# Redesigning a minibinder against a hemerythrin-like protein

The target was a hemerythrin-like domain-containing protein from Burkholderiales.

Target sequence: MNIDKFKTDHVAILSGIQRLRDLTQLGVAASDEIATALVKFSTTIRLHLAAEDKFLYPSLEKSQDPQVVALSRRFENEMADIASRFMTFARNWNLGAKIAADFDGFRRAANLTLKPVWDRMQQENREFYPRIEAS

Starting binder sequence: SQLEKDIEKSVDKLAEEAAGFGKEKPDKTDEDLDKWIYKKQVDIINARLLLVSEDPEKMKEELKKLRKELLGE

The two are predicted to dock like this:
């Protein structure tokens, strides 16, 4: 199965996290830019997840390799909580005024939310996608 | 591809429009903003899924159902 588009999506997601971190280091003065970047980033995440749900996971359920099927189901199940927490975070902070009103709260929520997304993308790149490509 | 670039433009445009939302619509609530963003995101997602689909007519019907479910219509 060709997964190059999913890998490209991961590059965009990792870059989006870095952009959000860089903007956040500028402080509360960047709140409008952070909110704009967050709305863009959440849209990118939704596009990636939708492609996985419509194309990737259904294709992997048909794999003749039961280890691929089991790995795919585990990864899909674990994503649900990560995605849900991220979407709540993105909704709570989708406007510069919200971020500026509680910048410390934003920073704490971002740290708790973005690291799991980053770690998940790296895990997929190192463990999931190579196994799919080998099958 | 040009299709991927068109989707990226839609994503950028949504983010820019969301940034101006409170300024242009001062009587709208945070909930109104959240719903507006989500509706726009769903439309972008469905457009991309349709563009990459191998069976566009079947996908179009599936996306109509999905949109109704996601938006509560």
């Amino acid at each position: 199965m060709n997964i190059d588009k999913f890998k490209t999506d991961h590059v965009a997601i990792l870059s989006g996290i870095q952009r959000l971190r860089d903007l956040t280091q500028l402080g509360v003065a960047a709140s409008d830019e952070i909110a704009t970047a967050l709305v863009k980033f959440s849209t990118t995440i939704r596009l990636h997840l939708a492609a996985e749900d419509k194309f990737l996971y259904p294709s992997l359920e048909k794999s003749q390799d039961p280890q691929v099927v089991a790995l795919s189901r585990r990864f899909e199940n674990e994503m649900a909580d990560i995605a849900s927490r991220f979407m709540t975070f993105a909704r709570n902070w989708n406007l510069g005024a919200k971020i500026a009103a509680d910048f410390d709260g934003f920073r704490r929520a971002a740290n708790l939310t973005l690291k799991p997304v980053w770690d998940r993308m790296q895990q997929e790149n190192r463990e999931f996608y190579p196994r799919i490509e080998a099958s | 591809s040009q299709l991927e670039k068109d989707i990226e433009k839609s994503v950028d445009k949504l983010a820019e429009e969301a940034a101006g939302f409170g300024k242009e619509k001062p009587d709208k609530t945070d909930e109104d903003l959240d719903k507006w963003i989500y509706k726009k995101q769903v439309d972008i997602i469905n457009a991309r899924l349709l563009l990459v689909s191998e069976d566009p007519e079947k996908m179009k019907e599936e996306l109509k159902k999905l949109r109704k479910e996601l938006l509560g219509e």

All structures and binding changes described here were predicted by computation rather than measured.

## Round 1: A15L

Binder A15, in helix 1, rested against target T36, V39 and K40. The verdict on A15L was sharply reduced predicted binding, so the starting design remained the baseline.

The leucine reached T36 and V39 but not K40. New contacts appeared elsewhere, while binder A18 and I37 lost target V39, and binder L33 lost target N94. Alanine lets helices approach closely, and the larger side chain probably shifted the binder out of that fit.

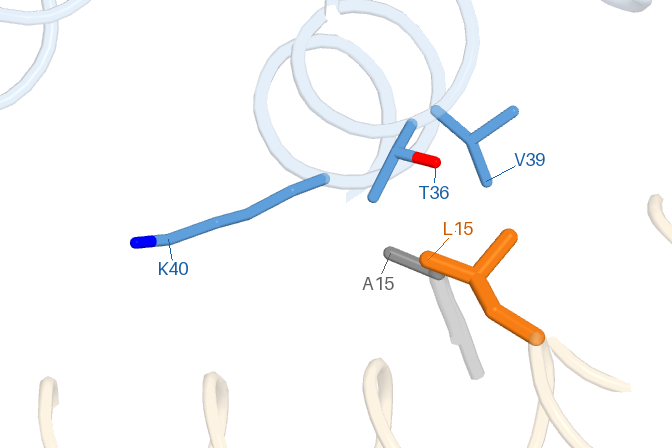
A15L beside target T36, V39 and K40, with the old side chain in gray, the new one in orange and target residues in blue. Only one of the repeated predictions is pictured each time, with dashes for its possible hydrogen bonds; a bond that most other predictions lack is treated as absent in the text.

## Round 2: A15I+I44E

This round placed isoleucine at the same site and glutamate at binder I44, in helix 2, which had touched target L47. When A15I+I44E was modeled, the complex was greatly destabilized, and both substitutions were dropped.

No reliable bound structure emerged. Crowding at position 15 or a charge beside the target's leucine could each have been responsible.

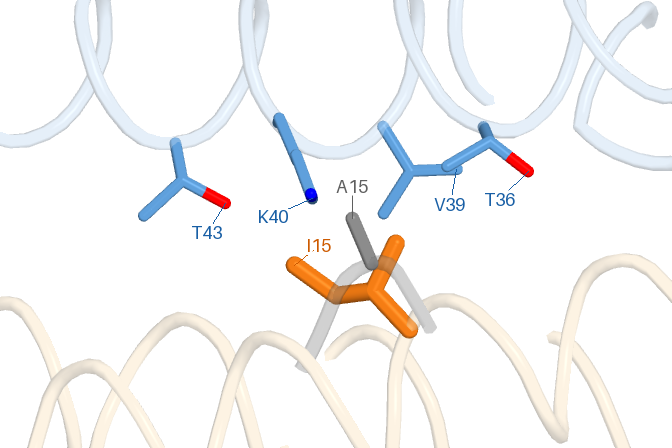
A15I with target T36, V39, K40 and T43.

## Round 3: A15Q

Glutamine, flexible and polar, replaced binder A15 opposite target T36, V39 and K40. The prediction was that, should A15Q be made, recognition of the target would deteriorate severely. The baseline kept its alanine.

The binder could not be placed with confidence. Since leucine and glutamine had each fared badly alone despite their different polarity, size was the likely problem.

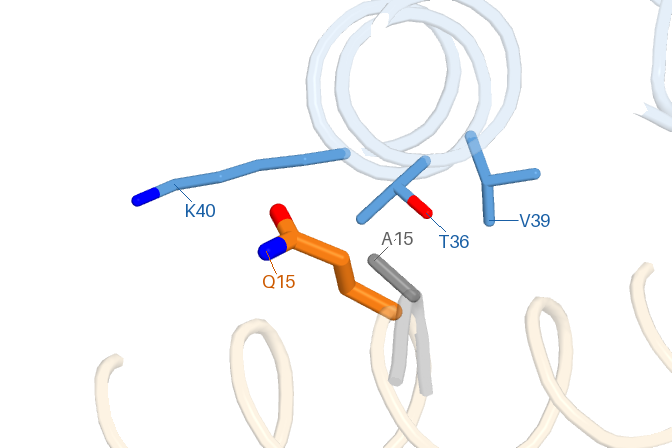
A15Q with target T36, V39 and K40.

## Round 4: I45D

Binder I45, in helix 2, lay against target R46 and L47. I45D, when placed in the baseline, shifted predicted binding very unfavorably and was discarded.

The aspartate's contacts were uncertain. A negative charge near arginine can look attractive, but arginine also has a hydrocarbon stem. Together with L47, that stem probably offered a greasy surface poorly suited to a short, charged side chain that is costly to strip of water.

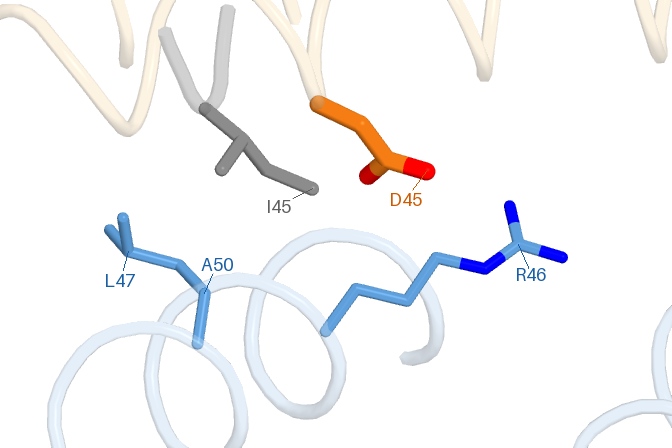
I45D with target R46, L47 and A50.

## Round 5: I44H+M59V

Binder I44 touched target L47, while binder M59, in helix 3, touched target F55. Relative to the baseline, I44H+M59V seemed to strongly disfavor complex formation in the model, and neither substitution was kept.

There was no dependable pose to inspect. Histidine is more polar than isoleucine and valine is shorter than methionine, so hydrophobic packing may have suffered at either site.

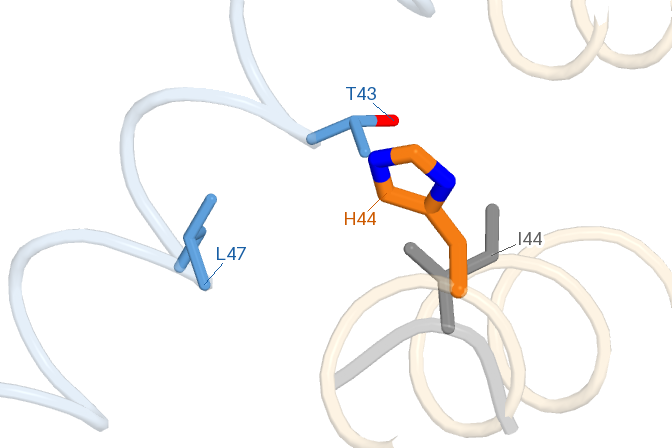
I44H with target T43 and L47.

## Round 6: K25H

Binder K25 sat in a loop and made no lasting contact with the target. It seemed that K25H, when placed in the baseline, was favorable to predicted binding, and this design became the new baseline.

The histidine did not engage the target either. Elsewhere, binder A15 lost target T36 and binder L33 lost target N94. These contact changes did not explain the gain.

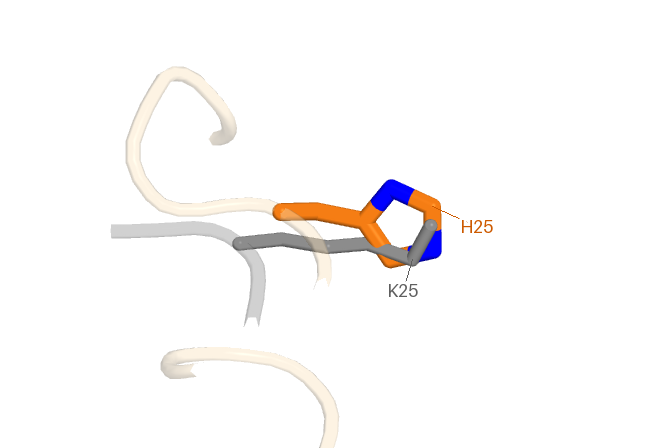
K25H, with no target residue close enough to be drawn.

## Round 7: D12Y+Q41T+E62W

Binder D12, in helix 1, and E62, in helix 3, formed salt bridges with target K40 and K54, respectively. Binder Q41, in helix 2, hydrogen-bonded to target S42, T43 and R46 and nestled against the latter two. The verdict on D12Y+Q41T+E62W was greatly reduced predicted binding, and the baseline stood.

The model settled on no trustworthy arrangement. The aromatic residues removed the charges needed for the salt bridges, and threonine probably lacked glutamine's reach. Any of these could have contributed.

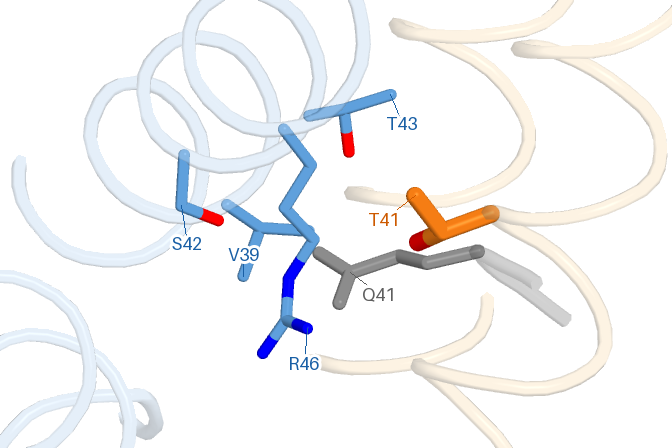
Q41T with target V39, S42, T43 and R46.

## Round 8: E4D+K58E+E62Y

In the baseline, binder E4, in helix 1, formed a salt bridge with target K5. In binder helix 3, K58 had no regular partner on the target and E62 paired with target K54. When E4D+K58E+E62Y was modeled, the stability of the complex was essentially unaffected, and the set was not adopted.

Binder D4 preserved the bridge, E58 remained unengaged, and Y62 leaned against target K54. The charge at position 62 thus appeared dispensable in this setting, perhaps because an aromatic ring can lie along a lysine's stem.

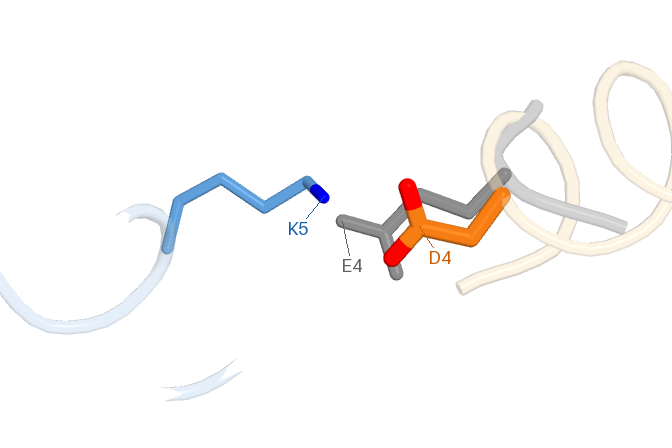
E4D with target K5.

## Round 9: Y38F+Q41V

Binder Y38, in helix 2, rested on target R46, a turn away from Q41 and its hydrogen bonds to target S42, T43 and R46. Were Y38F+Q41V made, the model indicated, recognition would deteriorate sharply. Neither substitution was carried forward.

Binder F38 only grazed R46, and V41 touched it without making any of the hydrogen bonds. Binder R48 gained a salt bridge to target D9, while binder D34 lost its bridge to target K98. Valine's lack of a polar group was a plausible cause, although the missing tyrosine hydroxyl may also have mattered.

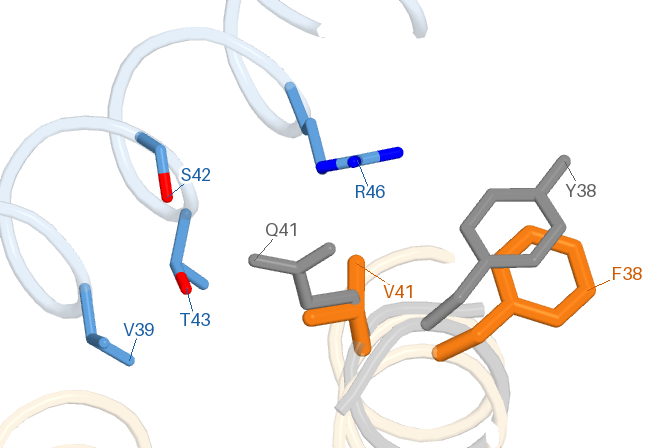
Y38F+Q41V with target V39, S42, T43 and R46.

## Round 10: K9E

Binder K9, in helix 1, had no consistent contact with the target. K9E, when placed in the baseline, left predicted binding about where it was and was not retained.

The glutamate found no partner either. Although the target site was rich in lysine and arginine, this charge reversal was probably too far from them to matter.

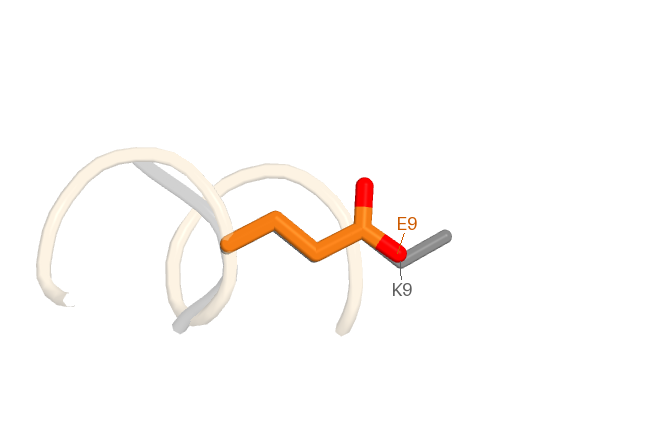
K9E, with no target residue near enough to show.

## Round 11: Q41H+E62Q

These substitutions altered binder Q41, bonded to target S42, T43 and R46, and neutralized binder E62, the partner of target K54. Relative to the baseline, Q41H+E62Q seemed to heavily disfavor computed complex formation, and the pair was set aside.

The binding geometry was unresolved. Histidine can form hydrogen bonds, but its rigid ring positions them differently from glutamine's amide. Because round 8 had tolerated losing the E62 charge, suspicion fell mainly on Q41H, without proof.

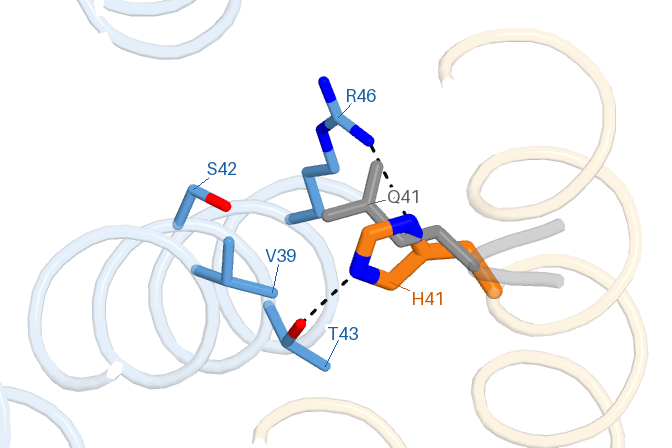
Q41H with target V39, S42, T43 and R46.

## Round 12: E4D+Q41I

Binder E4, paired with target K5, was shortened again, while isoleucine replaced binder Q41 opposite target S42, T43 and R46. It seemed that E4D+Q41I was highly unfavorable to predicted binding, so the baseline was unchanged.

No convincing pose was found. E4D had been part of a neutral set in round 8, which pointed toward Q41I. Isoleucine would presumably leave the target's polar groups without their hydrogen-bonding partner.

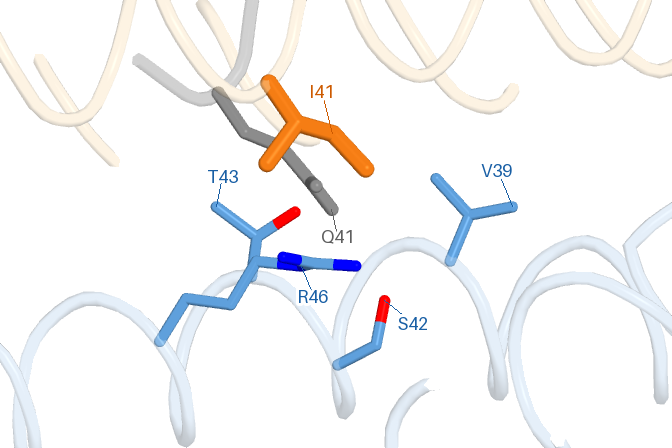
Q41I with target V39, S42, T43 and R46.

## Round 13: Q41T+I45R

On successive turns of binder helix 2, Q41 engaged target S42, T43 and R46, and I45 covered target R46 and L47. The verdict on Q41T+I45R was much weaker predicted binding, and both were rejected.

Binder T41 touched only R46, without the hydrogen bonds, and R45 lay against target L47 and A50. Binder Y38 lost target R46, and the bridge from binder D34 to target K98 disappeared. Gains elsewhere, including a bridge from binder R48 to target D9, did not compensate. Threonine was probably too short, and arginine, like aspartate earlier, may have been ill suited to a hydrophobic patch.

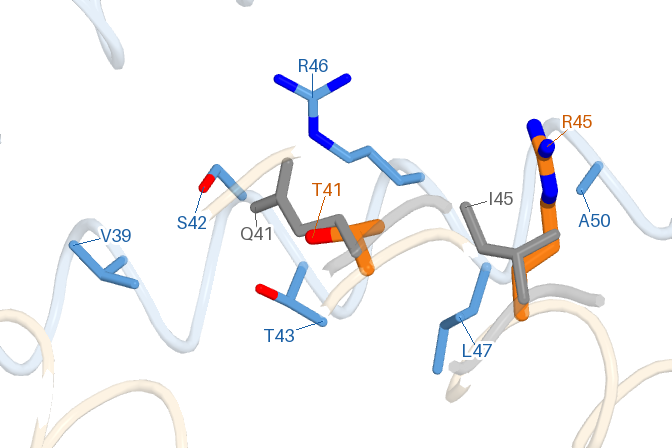
Q41T+I45R with target V39, S42, T43, R46, L47 and A50.

## Round 14: A47L+R48Y

In binder helix 2, A47 had no persistent target contact, while R48 touched target L47 and sat near target K5, another positive charge. When A47L+R48Y was modeled, the complex was stabilized, and both substitutions joined K25H in the baseline.

The binder's new leucine remained unengaged, but Y48 fitted against target K5, L47 and A51 and hydrogen-bonded to target D9. Binder I45, L49 and S53 gained contacts with target A50, A51 and F55, respectively. Meanwhile, binder D34 lost its bridge to target K98, and binder I37 lost target V39. Tyrosine plausibly relieved charge repulsion while supplying a broad ring and a hydroxyl, though its effect was not separated from that of A47L.

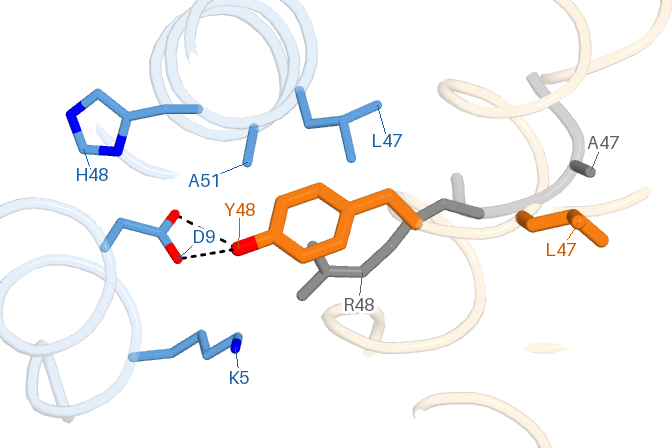
A47L+R48Y with target K5, D9, L47, H48 and A51.

## Round 15: D27G

Binder D27 occupied a loop and had no stable partner on the target. Should D27G be made, recognition was expected to continue largely unaltered. The baseline kept its aspartate.

Glycine likewise made no lasting contact, although binder E62 stopped resting against target K54. This loop position apparently contributed little to the interface.

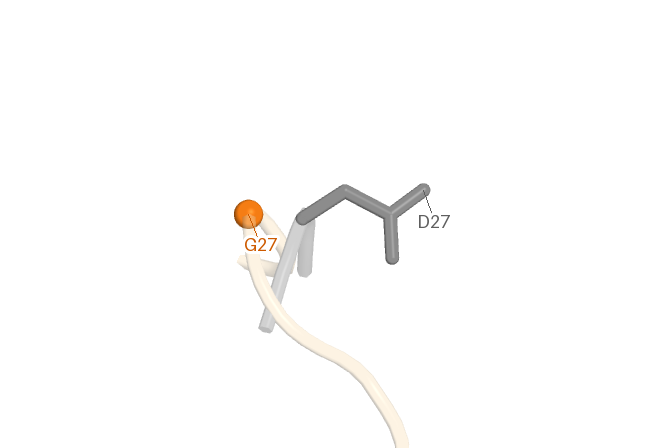
D27G, with no target residue within drawing range.

## Round 16: Y48L+L49I+E62Q

Binder Y48 contacted target K5, D9, L47 and A51, and its helix 2 neighbor L49 sat among target A50, A51, K54 and F55. Binder E62 lay against target K54 and formed a salt bridge with it. Y48L+L49I+E62Q, when placed in the baseline, shifted predicted binding unfavorably and was not kept.

Binder L48 retained only target L47, I49 retained only target K54 and F55, and Q62 scarcely reached K54. Binder S53 and M59 also lost target F55. The decline probably reflected thinner packing and lost polar interactions across this end of the interface, with no single substitution identifiable as the cause.

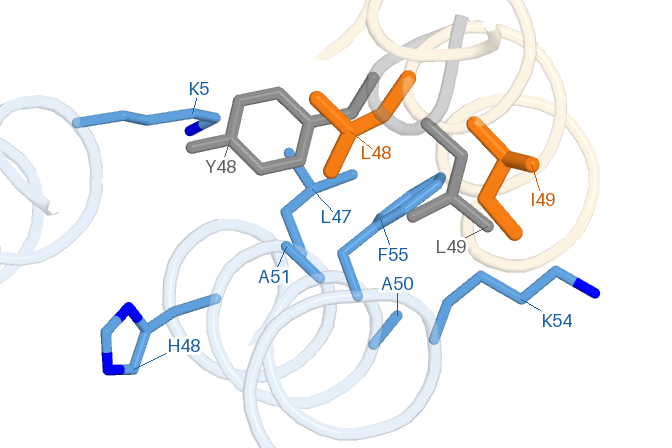
Y48L+L49I with target K5, L47, H48, A50, A51, K54 and F55.

## Round 17: G22H+N46L+L63A

Binder G22, N46 and L63 lay in helices 1, 2 and 3, respectively, and none consistently touched the target. Relative to the baseline, G22H+N46L+L63A seemed to favor complex formation in the model, and all three were adopted.

Binder H22 just brushed target L95, while binder L46 and A63 remained unengaged. Binder E62 lost its packing against target K54 but kept the salt bridge. The contacts did not account for the improvement, which may have arisen within the binder's own fold.

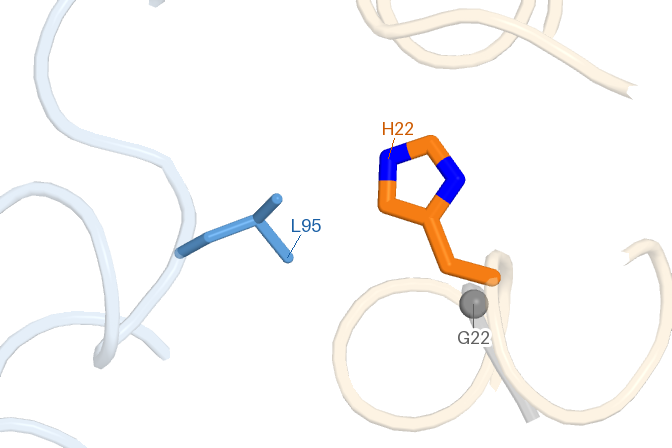
G22H with target L95.

## The resulting design

The best design came from round 17 and carried G22H+K25H+N46L+A47L+R48Y+L63A. Its predicted binding was far better than that of the starting design, and its interface was modeled with confidence.

Final binder sequence: SQLEKDIEKSVDKLAEEAAGFHKEHPDKTDEDLDKWIYKKQVDIILLYLLLVSEDPEKMKEEAKKLRKELLGE

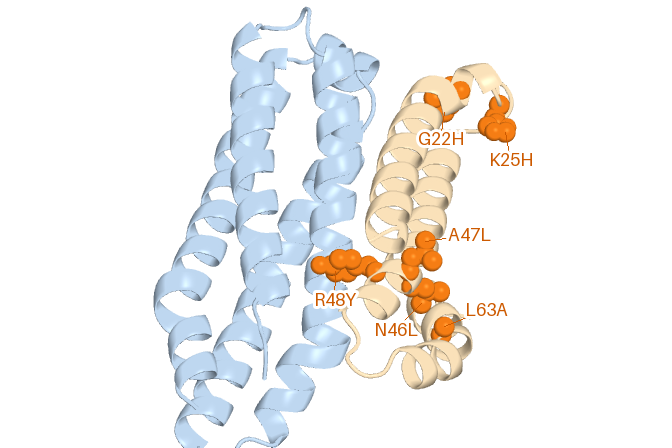
The whole final complex, with the target in pale blue, the binder in pale orange and side chains that differ from the start as orange spheres.

## What this target wants from a binder

The predictions favored an interface carried mainly by binder helix 2. At its polar center, glutamine at position 41 hydrogen-bonded to target S42, T43 and R46. Every design replacing it fared far worse, although it was never changed alone. Beside it, hydrophobic binder residues I44, I45, L49 and V52 covered target L47, A50, A51 and F55. At binder position 48, the favored designs had tyrosine, which could both lie against target K5 and bond to target D9.

On helix 1, the predictions favored a small residue, alanine, at position 15, facing target V39 and K40. Around the edges, acidic binder residues D12, D30 and E62 paired with target K40, K98 and K54, respectively, though one design tolerated tyrosine at position 62. Some gains came from positions with little or no target contact and remained unexplained.

The predictions argued against bulk at binder position 15 and charge at position 45. Less directly, they also disfavored polar residues at position 44, reduced packing at positions 48 and 49, and giving up the hydrogen bonds of Q41.